Q: What surface of the target does this minibinder cover?

A: A patch made of loops on a DUF1540 domain-containing protein from Actinomycetes. All structures and binding effects here are computed predictions, not measurements.

Q: The target sequence is: MQLPVISECAAESCAYNNDHTCHAVAITVGDLSDPVCETFMSADMEGGEPSVTGRVGACKMADCRHNTGLECHAPSITVGYERESVDCLTYAQA

The starting binder is: DRVVDLLEERFVSEATGSTFTARVYLEREDDGSVSYYVEAEDEETGESIIVELPSSKVSPSMLRPLLHFVVAYLRESGDLERLRRIVARLFDL

This is the structural model for those sequences.
């Protein structure tokens, strides 16, 4: 089973975001109790690989219904702004 | 063989307290082909991994975001074997 793709990212300020597509190759999700995208990079330059759509490499949100063994098993995720952070919007407490 | 493009970071994992070195790079082989690698070593235990990536799925522009992921993962987990498995899944190895 392949790792979930990031089907859309609304965080347009992220260097890896181009036209709502994440090009970071892989991201890490989770910080304490918040499903934040830890790979988010606010920069004036573009980064990543344009031919690749990012996937969830690891997720620390152990209470998410999609998480088994710190791996995400959702078909895909979306990322966007939540409060004042860039979060996985697919996070769902079990 | 020679390393053509190497990115490297040395850091302390908050999960284990160990110092790690992570490297992502490419080498040109004697026959002109290019091989891509992810390496990481726990400097305290001497445990290490190396993963060769298929050149059909990797380009030089992927090295920095890949290093960024590896460093973030090891900072939070310090788990080299799980990292090896995740990298293998990213590239369908």
């Amino acid at each position: 089973m392949q790792l979930p793709v990031i089907s859309e990212c609304a965080a347009e300020s992220c260097a890896y975001n181009n036209d709502h597509t994440c090009h970071a190759v892989a991201i890490t999700v989770g910080d304490l109790s918040d499903p934040v995208c830890e790979t988010f990079m606010s920069a004036d330059m573009e980064g990543g690989e344009p031919s690749v759509t990012g996937r969830v490499g690891a997720c620390k949100m152990a209470d998410c219904r999609h998480n088994t063994g710190l791996e995400c098993h959702a078909p895909s995720i979306t990322v966007g702004y939540e409060r004042e952070s860039v979060d996985c919007l697919t996070y769902a407490q079990a | 063989d020679r390393v053509v493009d190497l990115l490297e970071e040395r850091f302390v994992s908050e999960a284990t307290g160990s110092t790690f070195t992570a490297r992502v790079y490419l080498e040109r082989e004697d026959d002109g082909s290019v091989s891509y690698y992810v390496e990481a070593e726990d400097e305290e235990t001497g445990e290490s991994i190396i993963v060769e990536l298929p050149s059909s799925k990797v380009s030089p522009s992927m090295l920095r975001p890949l290093l960024h992921f590896v460093v973030a993962y090891l900072r939070e987990s310090g788990d080299l074997e799980r990292l090896r498995r995740i990298v293998a899944r990213l590239f369908d190895l």

In the first round, do the binder mutations Arg89Lys and Leu90Tyr make it stickier?

A: No, less sticky by prediction. In helix 2, Arg89 forms a salt bridge with target Glu71, and Leu90 rests on target Leu3, Ala26 and Arg55. The variant cannot be placed reliably, so the start remains the working design.

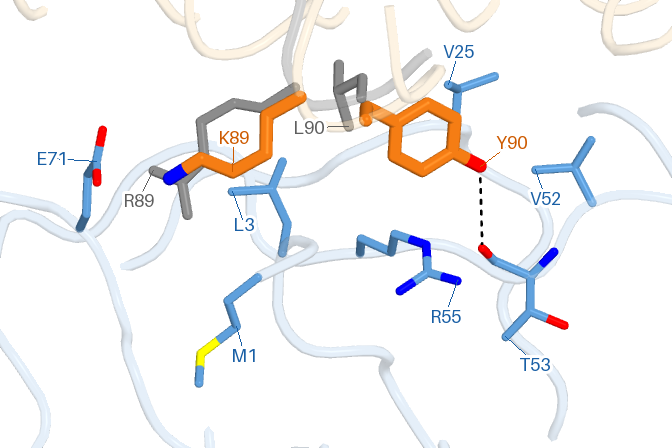
Arg89Lys and Leu90Tyr, with old side chains gray, new ones orange, and target residues including Leu3, Arg55 and Glu71 blue. Throughout, dashed lines are the polar contacts of just the one model drawn; a bond that most other predictions lack is treated as absent in the text.

Q: What affinity change is expected for Tyr73Phe with Ile86Leu?

A: A large increase, and this becomes the working design. Losing its hydroxyl, residue 73 in helix 1 moves from target Ala58 to Leu70, plausibly a better hydrophobic match. In helix 2, Leu86 lies against target Glu71, whereas isoleucine only grazed the target. Either mutation could be responsible.

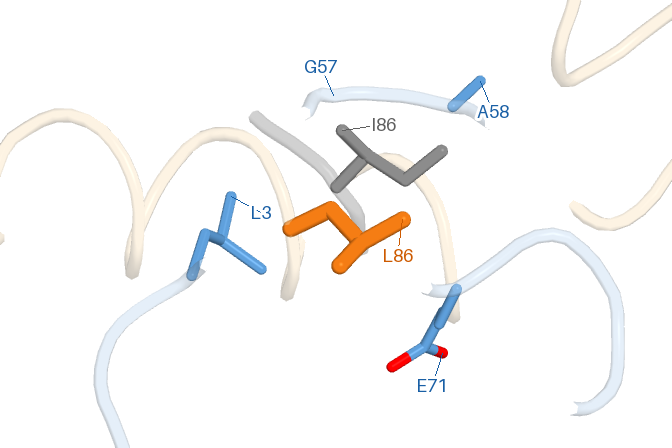
Ile86Leu with target Leu3, Gly57 and Glu71.

Q: Does a Phe69Ile, Arg89Phe variant bind less or more avidly than the working design?

A: Far less avidly, as modelled, with no dependable placement. In helix 1, Phe69 covers target Ala26, Gly57 and Ala58, small residues that may suit a flat ring. Phenylalanine at 89 also cannot form a salt bridge.

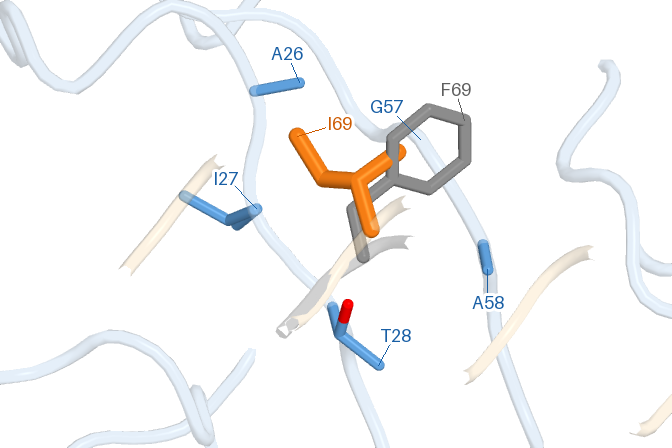
Phe69Ile with target Ala26, Gly57 and Ala58.

Q: Good or bad for binding: Phe69Thr with Leu90Gln?

A: Very bad, the predictions say. No convincing complex emerges. Both mutations put polar groups where hydrophobic side chains met the target around its Ala26, probably making that patch harder to bury.

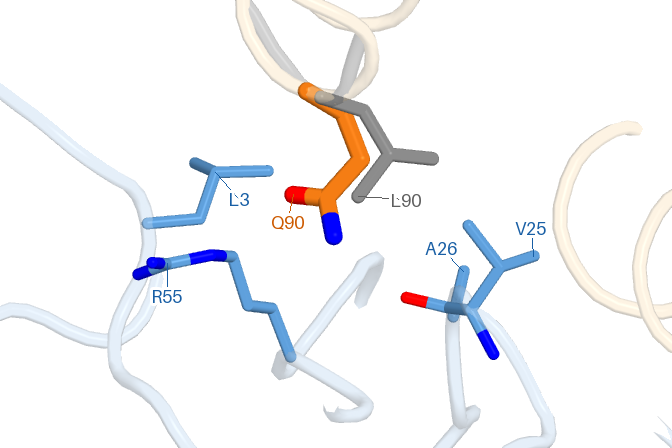
Leu90Gln laid onto the earlier pose, with target Leu3, Val25, Ala26 and Arg55.

Q: Do Ala72Tyr and Arg89Tyr make the binder stickier?

A: No, it is predicted to be less sticky. Ala72 in helix 1 hardly reaches target Thr28, while tyrosine contacts target Thr28, Ala58 and Lys60. Tyr89 hydrogen-bonds to target Leu3 and Arg55 but gives up the bridge to target Glu71. Added contacts need not mean improvement.

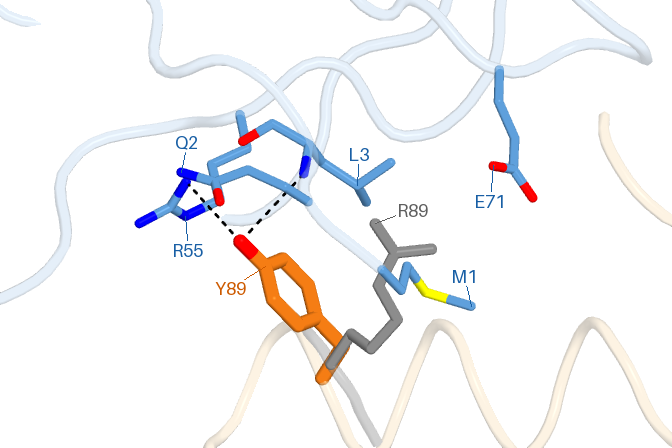
Arg89Tyr with target Leu3, Arg55 and Glu71.

Q: What is the expected affinity change for Arg89Trp with Phe91Tyr?

A: A large decrease. The binder's position becomes uncertain. Tryptophan removes the charge facing target Glu71, and tyrosine adds a hydroxyl to a helix 2 ring that sat against hydrophobic target Val25. Either might hurt.

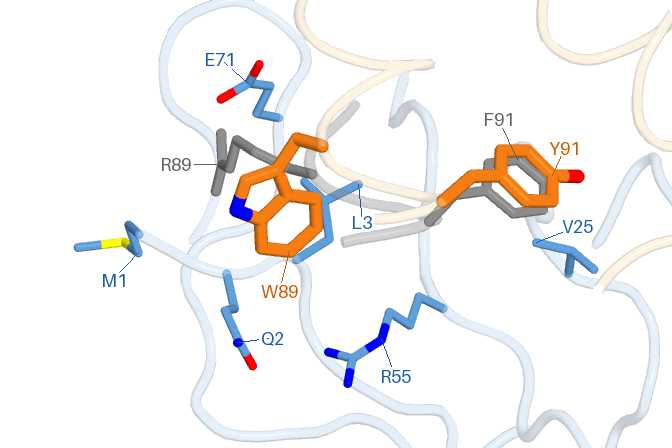
Arg89Trp and Phe91Tyr with target Leu3, Val25 and Glu71.

Q: With Lys57Tyr and His68Thr, is binding less or more avid?

A: About equally avid in the prediction, so neither is kept. Loop residue 57 only skims the target either way. In helix 1, Thr68 still touches target Thr28 but loses histidine's hydrogen bond to target Glu38, which suggests that bond is dispensable.

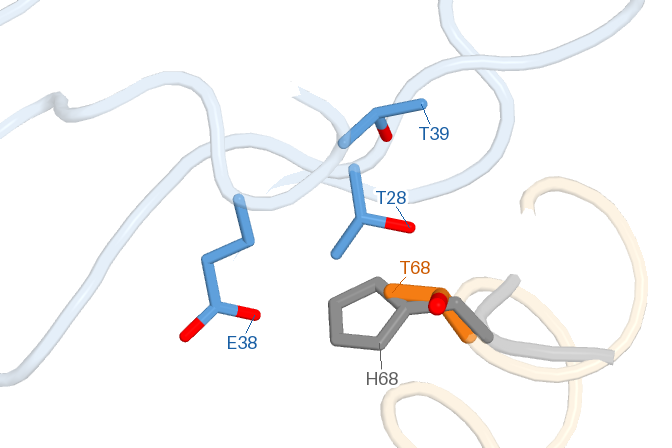
His68Thr with target Thr28, Glu38 and Thr39.

Q: Good or bad for predicted binding: Pro65Arg with Leu66Ala?

A: Very bad. In helix 1, Pro65 nestles among target Tyr16, Ala24 and Thr39, and Leu66 meets target Val25. The variant has no trustworthy placement, but arginine may crowd the first spot while alanine underfills the second.

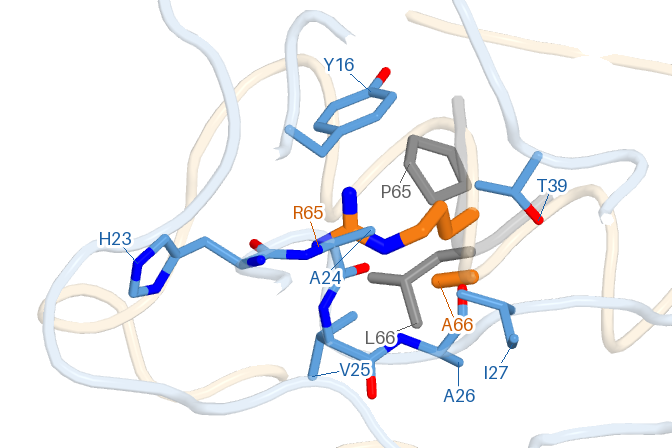
Pro65Arg and Leu66Ala laid onto the earlier pose, with target Tyr16, Ala24 and Val25.

Q: Is the binder stickier with Ser59Asn and Met62Tyr?

A: No, less sticky as computed. Loop residue 59 switches its hydrogen bond from the target's Gly48 backbone to its Glu49. In helix 1, Tyr62 keeps target Val25 and Gly48 but trades target Glu49 for Val52. Its bulk may fit poorly there.

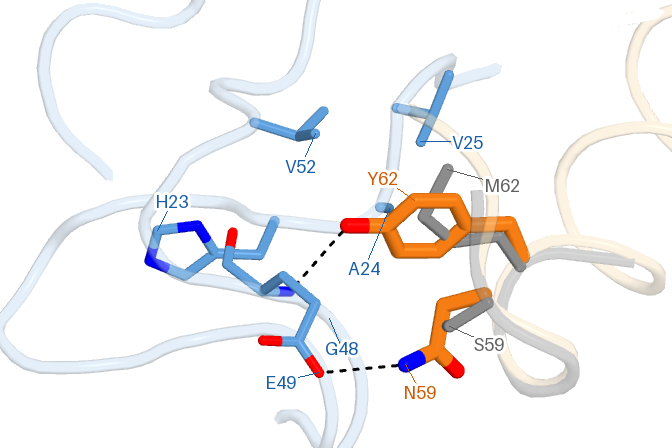
Ser59Asn and Met62Tyr with target Val25, Gly48, Glu49 and Val52.

Q: How is affinity expected to change with His68Val and Phe69Trp?

A: It falls sharply. Trp69 hydrogen-bonds to target Thr28 but leaves target Ala58, and Val68 loses histidine's contacts with target Thr28 and Glu38. The whole binder shifts, perhaps to accommodate the larger ring.

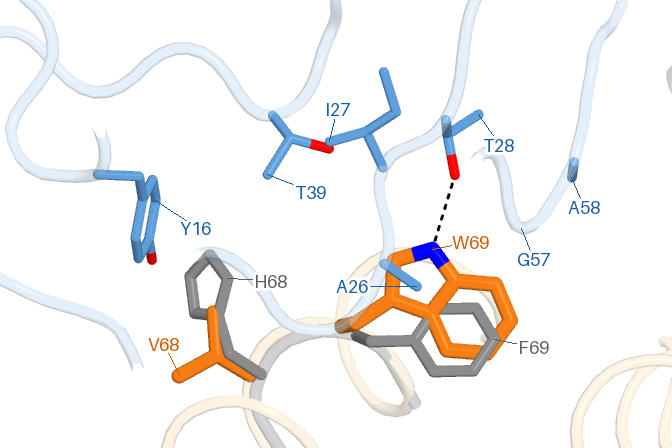
His68Val and Phe69Trp, with the old binder laid onto the new pose, near target Ala26, Thr28 and Gly57.

Q: Does an Arg64Phe, Phe69Arg variant bind less or more avidly?

A: Far less avidly, by prediction, and no clear binding mode appears. Arg64 in helix 1 had leaned on target Met41. Arginine at 69 would bring charge onto the nonpolar patch that phenylalanine covered, a likely penalty.

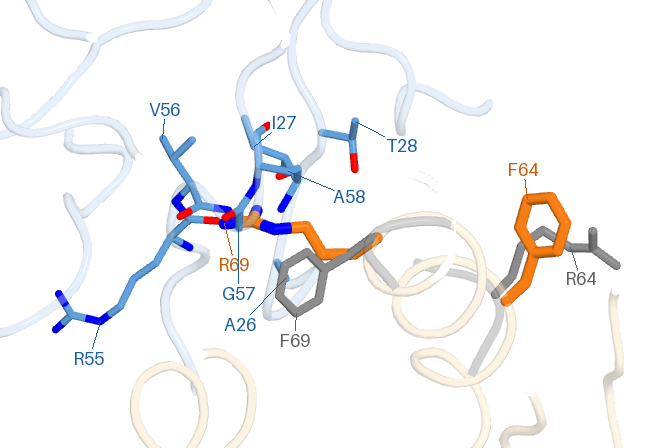
Arg64Phe and Phe69Arg laid onto the earlier pose, with target Ala26, Gly57 and Ala58.

Q: Good or bad for binding: Ser61Tyr with Glu76Trp?

A: Very bad, as modelled. Both lie in helix 1. Tyr61 loses serine's hydrogen bond to the target's Gly48 backbone, and neighboring Ser59 loses its own. Trp76 keeps target Lys60 and Leu70 and reaches further, but the wider contact brings no net benefit.

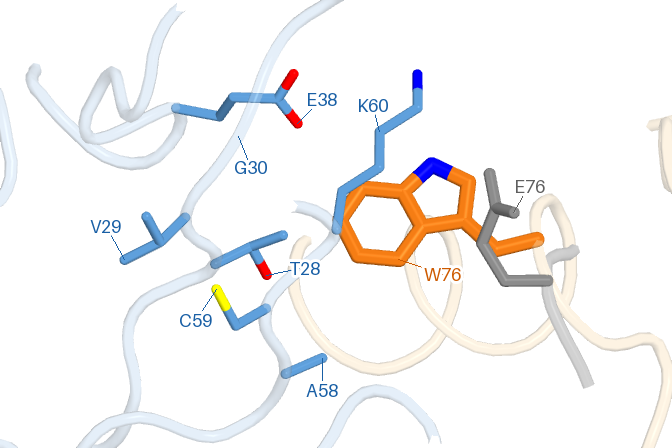
Glu76Trp with target Thr28, Ala58 and Lys60.

Q: Do Arg89His and Leu90Met make the binder stickier?

A: No, far less sticky in the prediction, and its placement is unreliable. Histidine, shorter and mostly neutral, is unlikely to bridge to target Glu71. Flexible methionine may fill leucine's spot by target Leu3 less snugly.

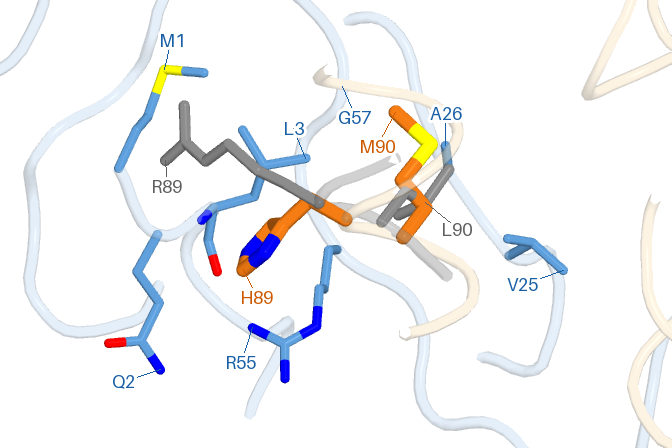
Arg89His and Leu90Met with target Met1, Leu3 and Arg55.

Q: What affinity change is expected for Ser61Lys with Arg64Ile?

A: None to speak of, and the working design stands. Lys61 still hydrogen-bonds to target Gly48, backbone to backbone, which needs no serine hydroxyl. Ile64 largely lets go of target Met41, apparently a minor contact.

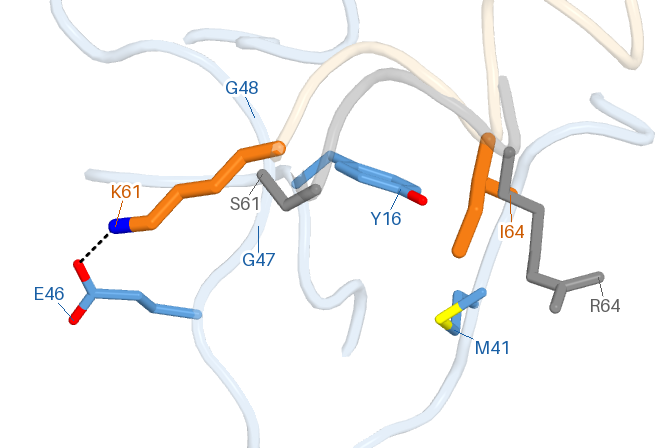
Ser61Lys and Arg64Ile with target Met41, Gly47 and Gly48.

Q: Is binding less or more avid with Pro65Ser and Leu90Arg?

A: Far less avid, as computed. No credible complex forms. Serine makes the contact with target Tyr16 polar, and arginine would sit near the like-charged target Arg55, both plausible costs.

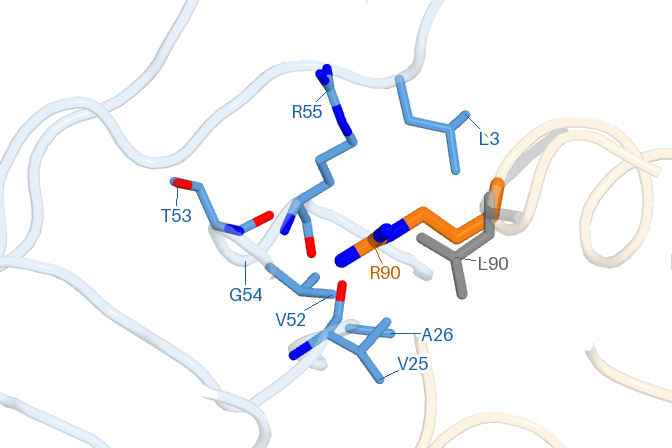
Leu90Arg laid onto the earlier pose, with target Leu3, Val25 and Arg55.

Q: Good or bad for binding: Tyr25Phe with Met62Ser?

A: Very good, by prediction, and both join the working design. Binder residue 25, in strand 2, has no lasting target contact before or after. Ser62 merely brushes target Val25, Gly48 and Glu49, which methionine pressed against. These contacts don't explain the gain.

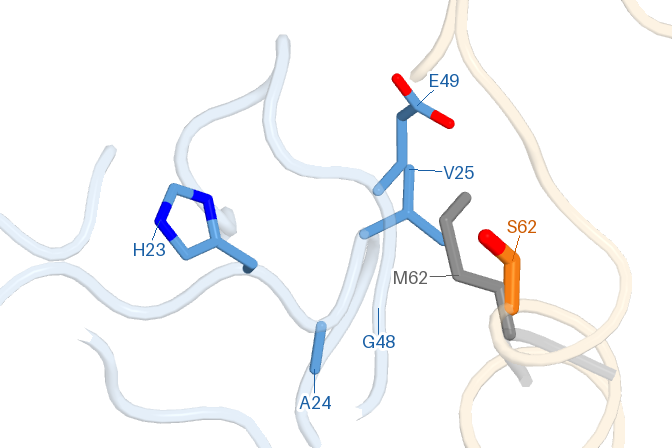
Met62Ser with target Val25, Gly48 and Glu49.

Q: Is the binder stickier with Ile50Ser and Pro65Gly?

A: No, far less sticky as modelled. Gly65 scarcely reaches target Tyr16 and Thr39, which proline rested on, and glycine may loosen the helix. Residue 50, in strand 4, makes no steady target contact, though serine there could weaken the fold.

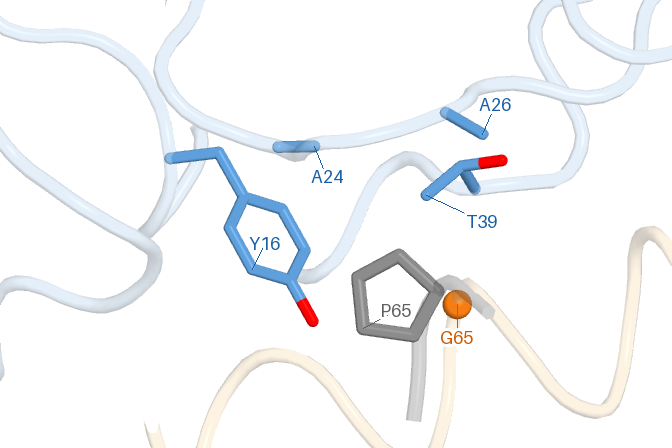
Pro65Gly with target Tyr16, Ala24 and Thr39.

Q: What is the expected affinity change for Glu76Asp with Arg89Gln?

A: Essentially none, so neither is carried forward. Asp76 keeps target Leu70 but loses target Lys60. Gln89 forfeits the salt bridge, yet retains the hydrogen bond to the target's Met1 backbone and touches its Leu3. The charge seems optional.

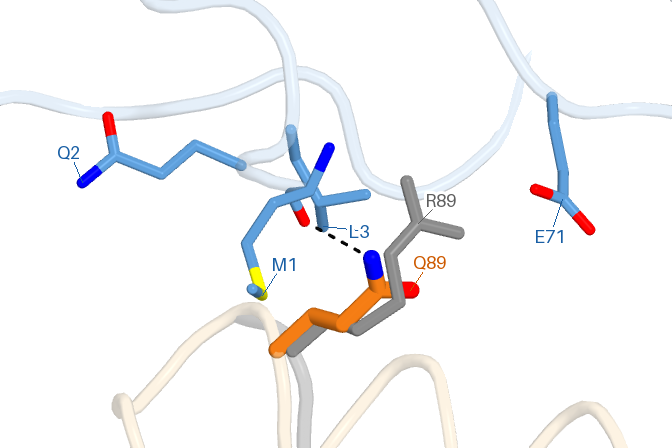
Arg89Gln with target Met1, Leu3 and Glu71.

Q: Does a Phe69Met, Asp92Gly variant bind less or more avidly?

A: Less avidly, the prediction says. Met69 keeps target Gly57 but loses target Ala26 and Ala58, suggesting poorer coverage than a ring gives. Loop residue 92 also loses its hydrogen bond to target Gln2.

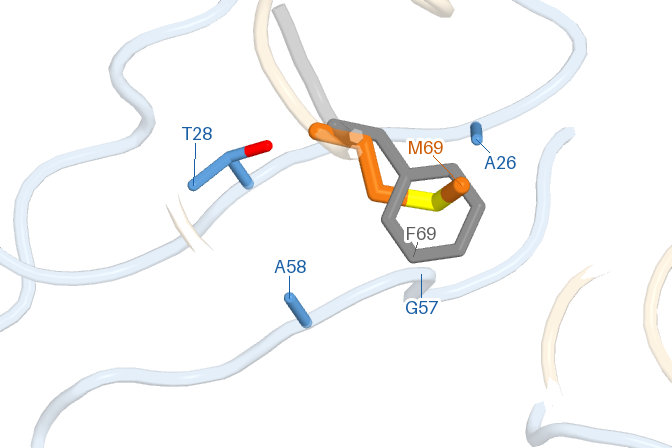
Phe69Met with target Ala26, Gly57 and Ala58.

Q: Which design is best overall?

A: The one carrying Tyr25Phe, Met62Ser, Tyr73Phe and Ile86Leu. It is predicted to bind far better than the start, with a confidently modelled interface.

Its sequence is: DRVVDLLEERFVSEATGSTFTARVFLEREDDGSVSYYVEAEDEETGESIIVELPSSKVSPSSLRPLLHFVVAFLRESGDLERLRRLVARLFDL

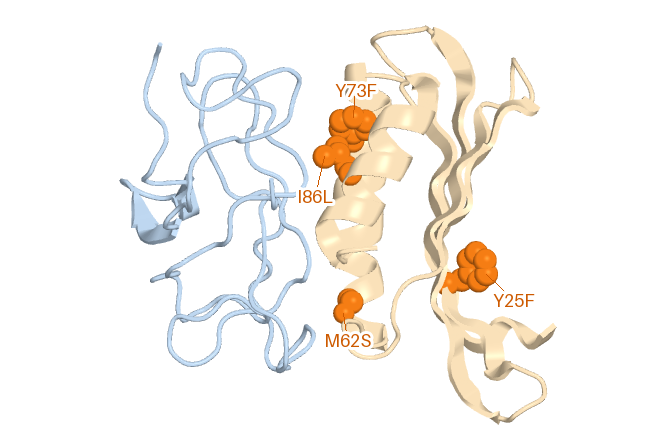
The final complex, with the target pale blue, the binder pale orange and the mutated side chains as orange spheres.

Q: What does this target want from a binder?

A: The predictions favor a closely fitted hydrophobic center: compact Pro65 against target Tyr16 and Ala24, flat Phe69 over target Ala26, Gly57 and Ala58, and aliphatic Leu90 by target Leu3. Binder Leu66 and Phe91 cover target Val25. They also favor Phe73 together with Leu86, and small Ser62 together with Phe25.

Around that center, they favor hydrogen bonds to the target's backbone, at its Gly48 from binder residue 61 and at its Met1 from arginine or glutamine at 89. Binder positions 57, 64 and 68 appear more tolerant.

They argue against polar, charged or differently shaped replacements at binder positions 65, 69 and 90, and against adding bulky aromatics just to gain contact. Because the mutations came in pairs, each single-position preference remains an inference.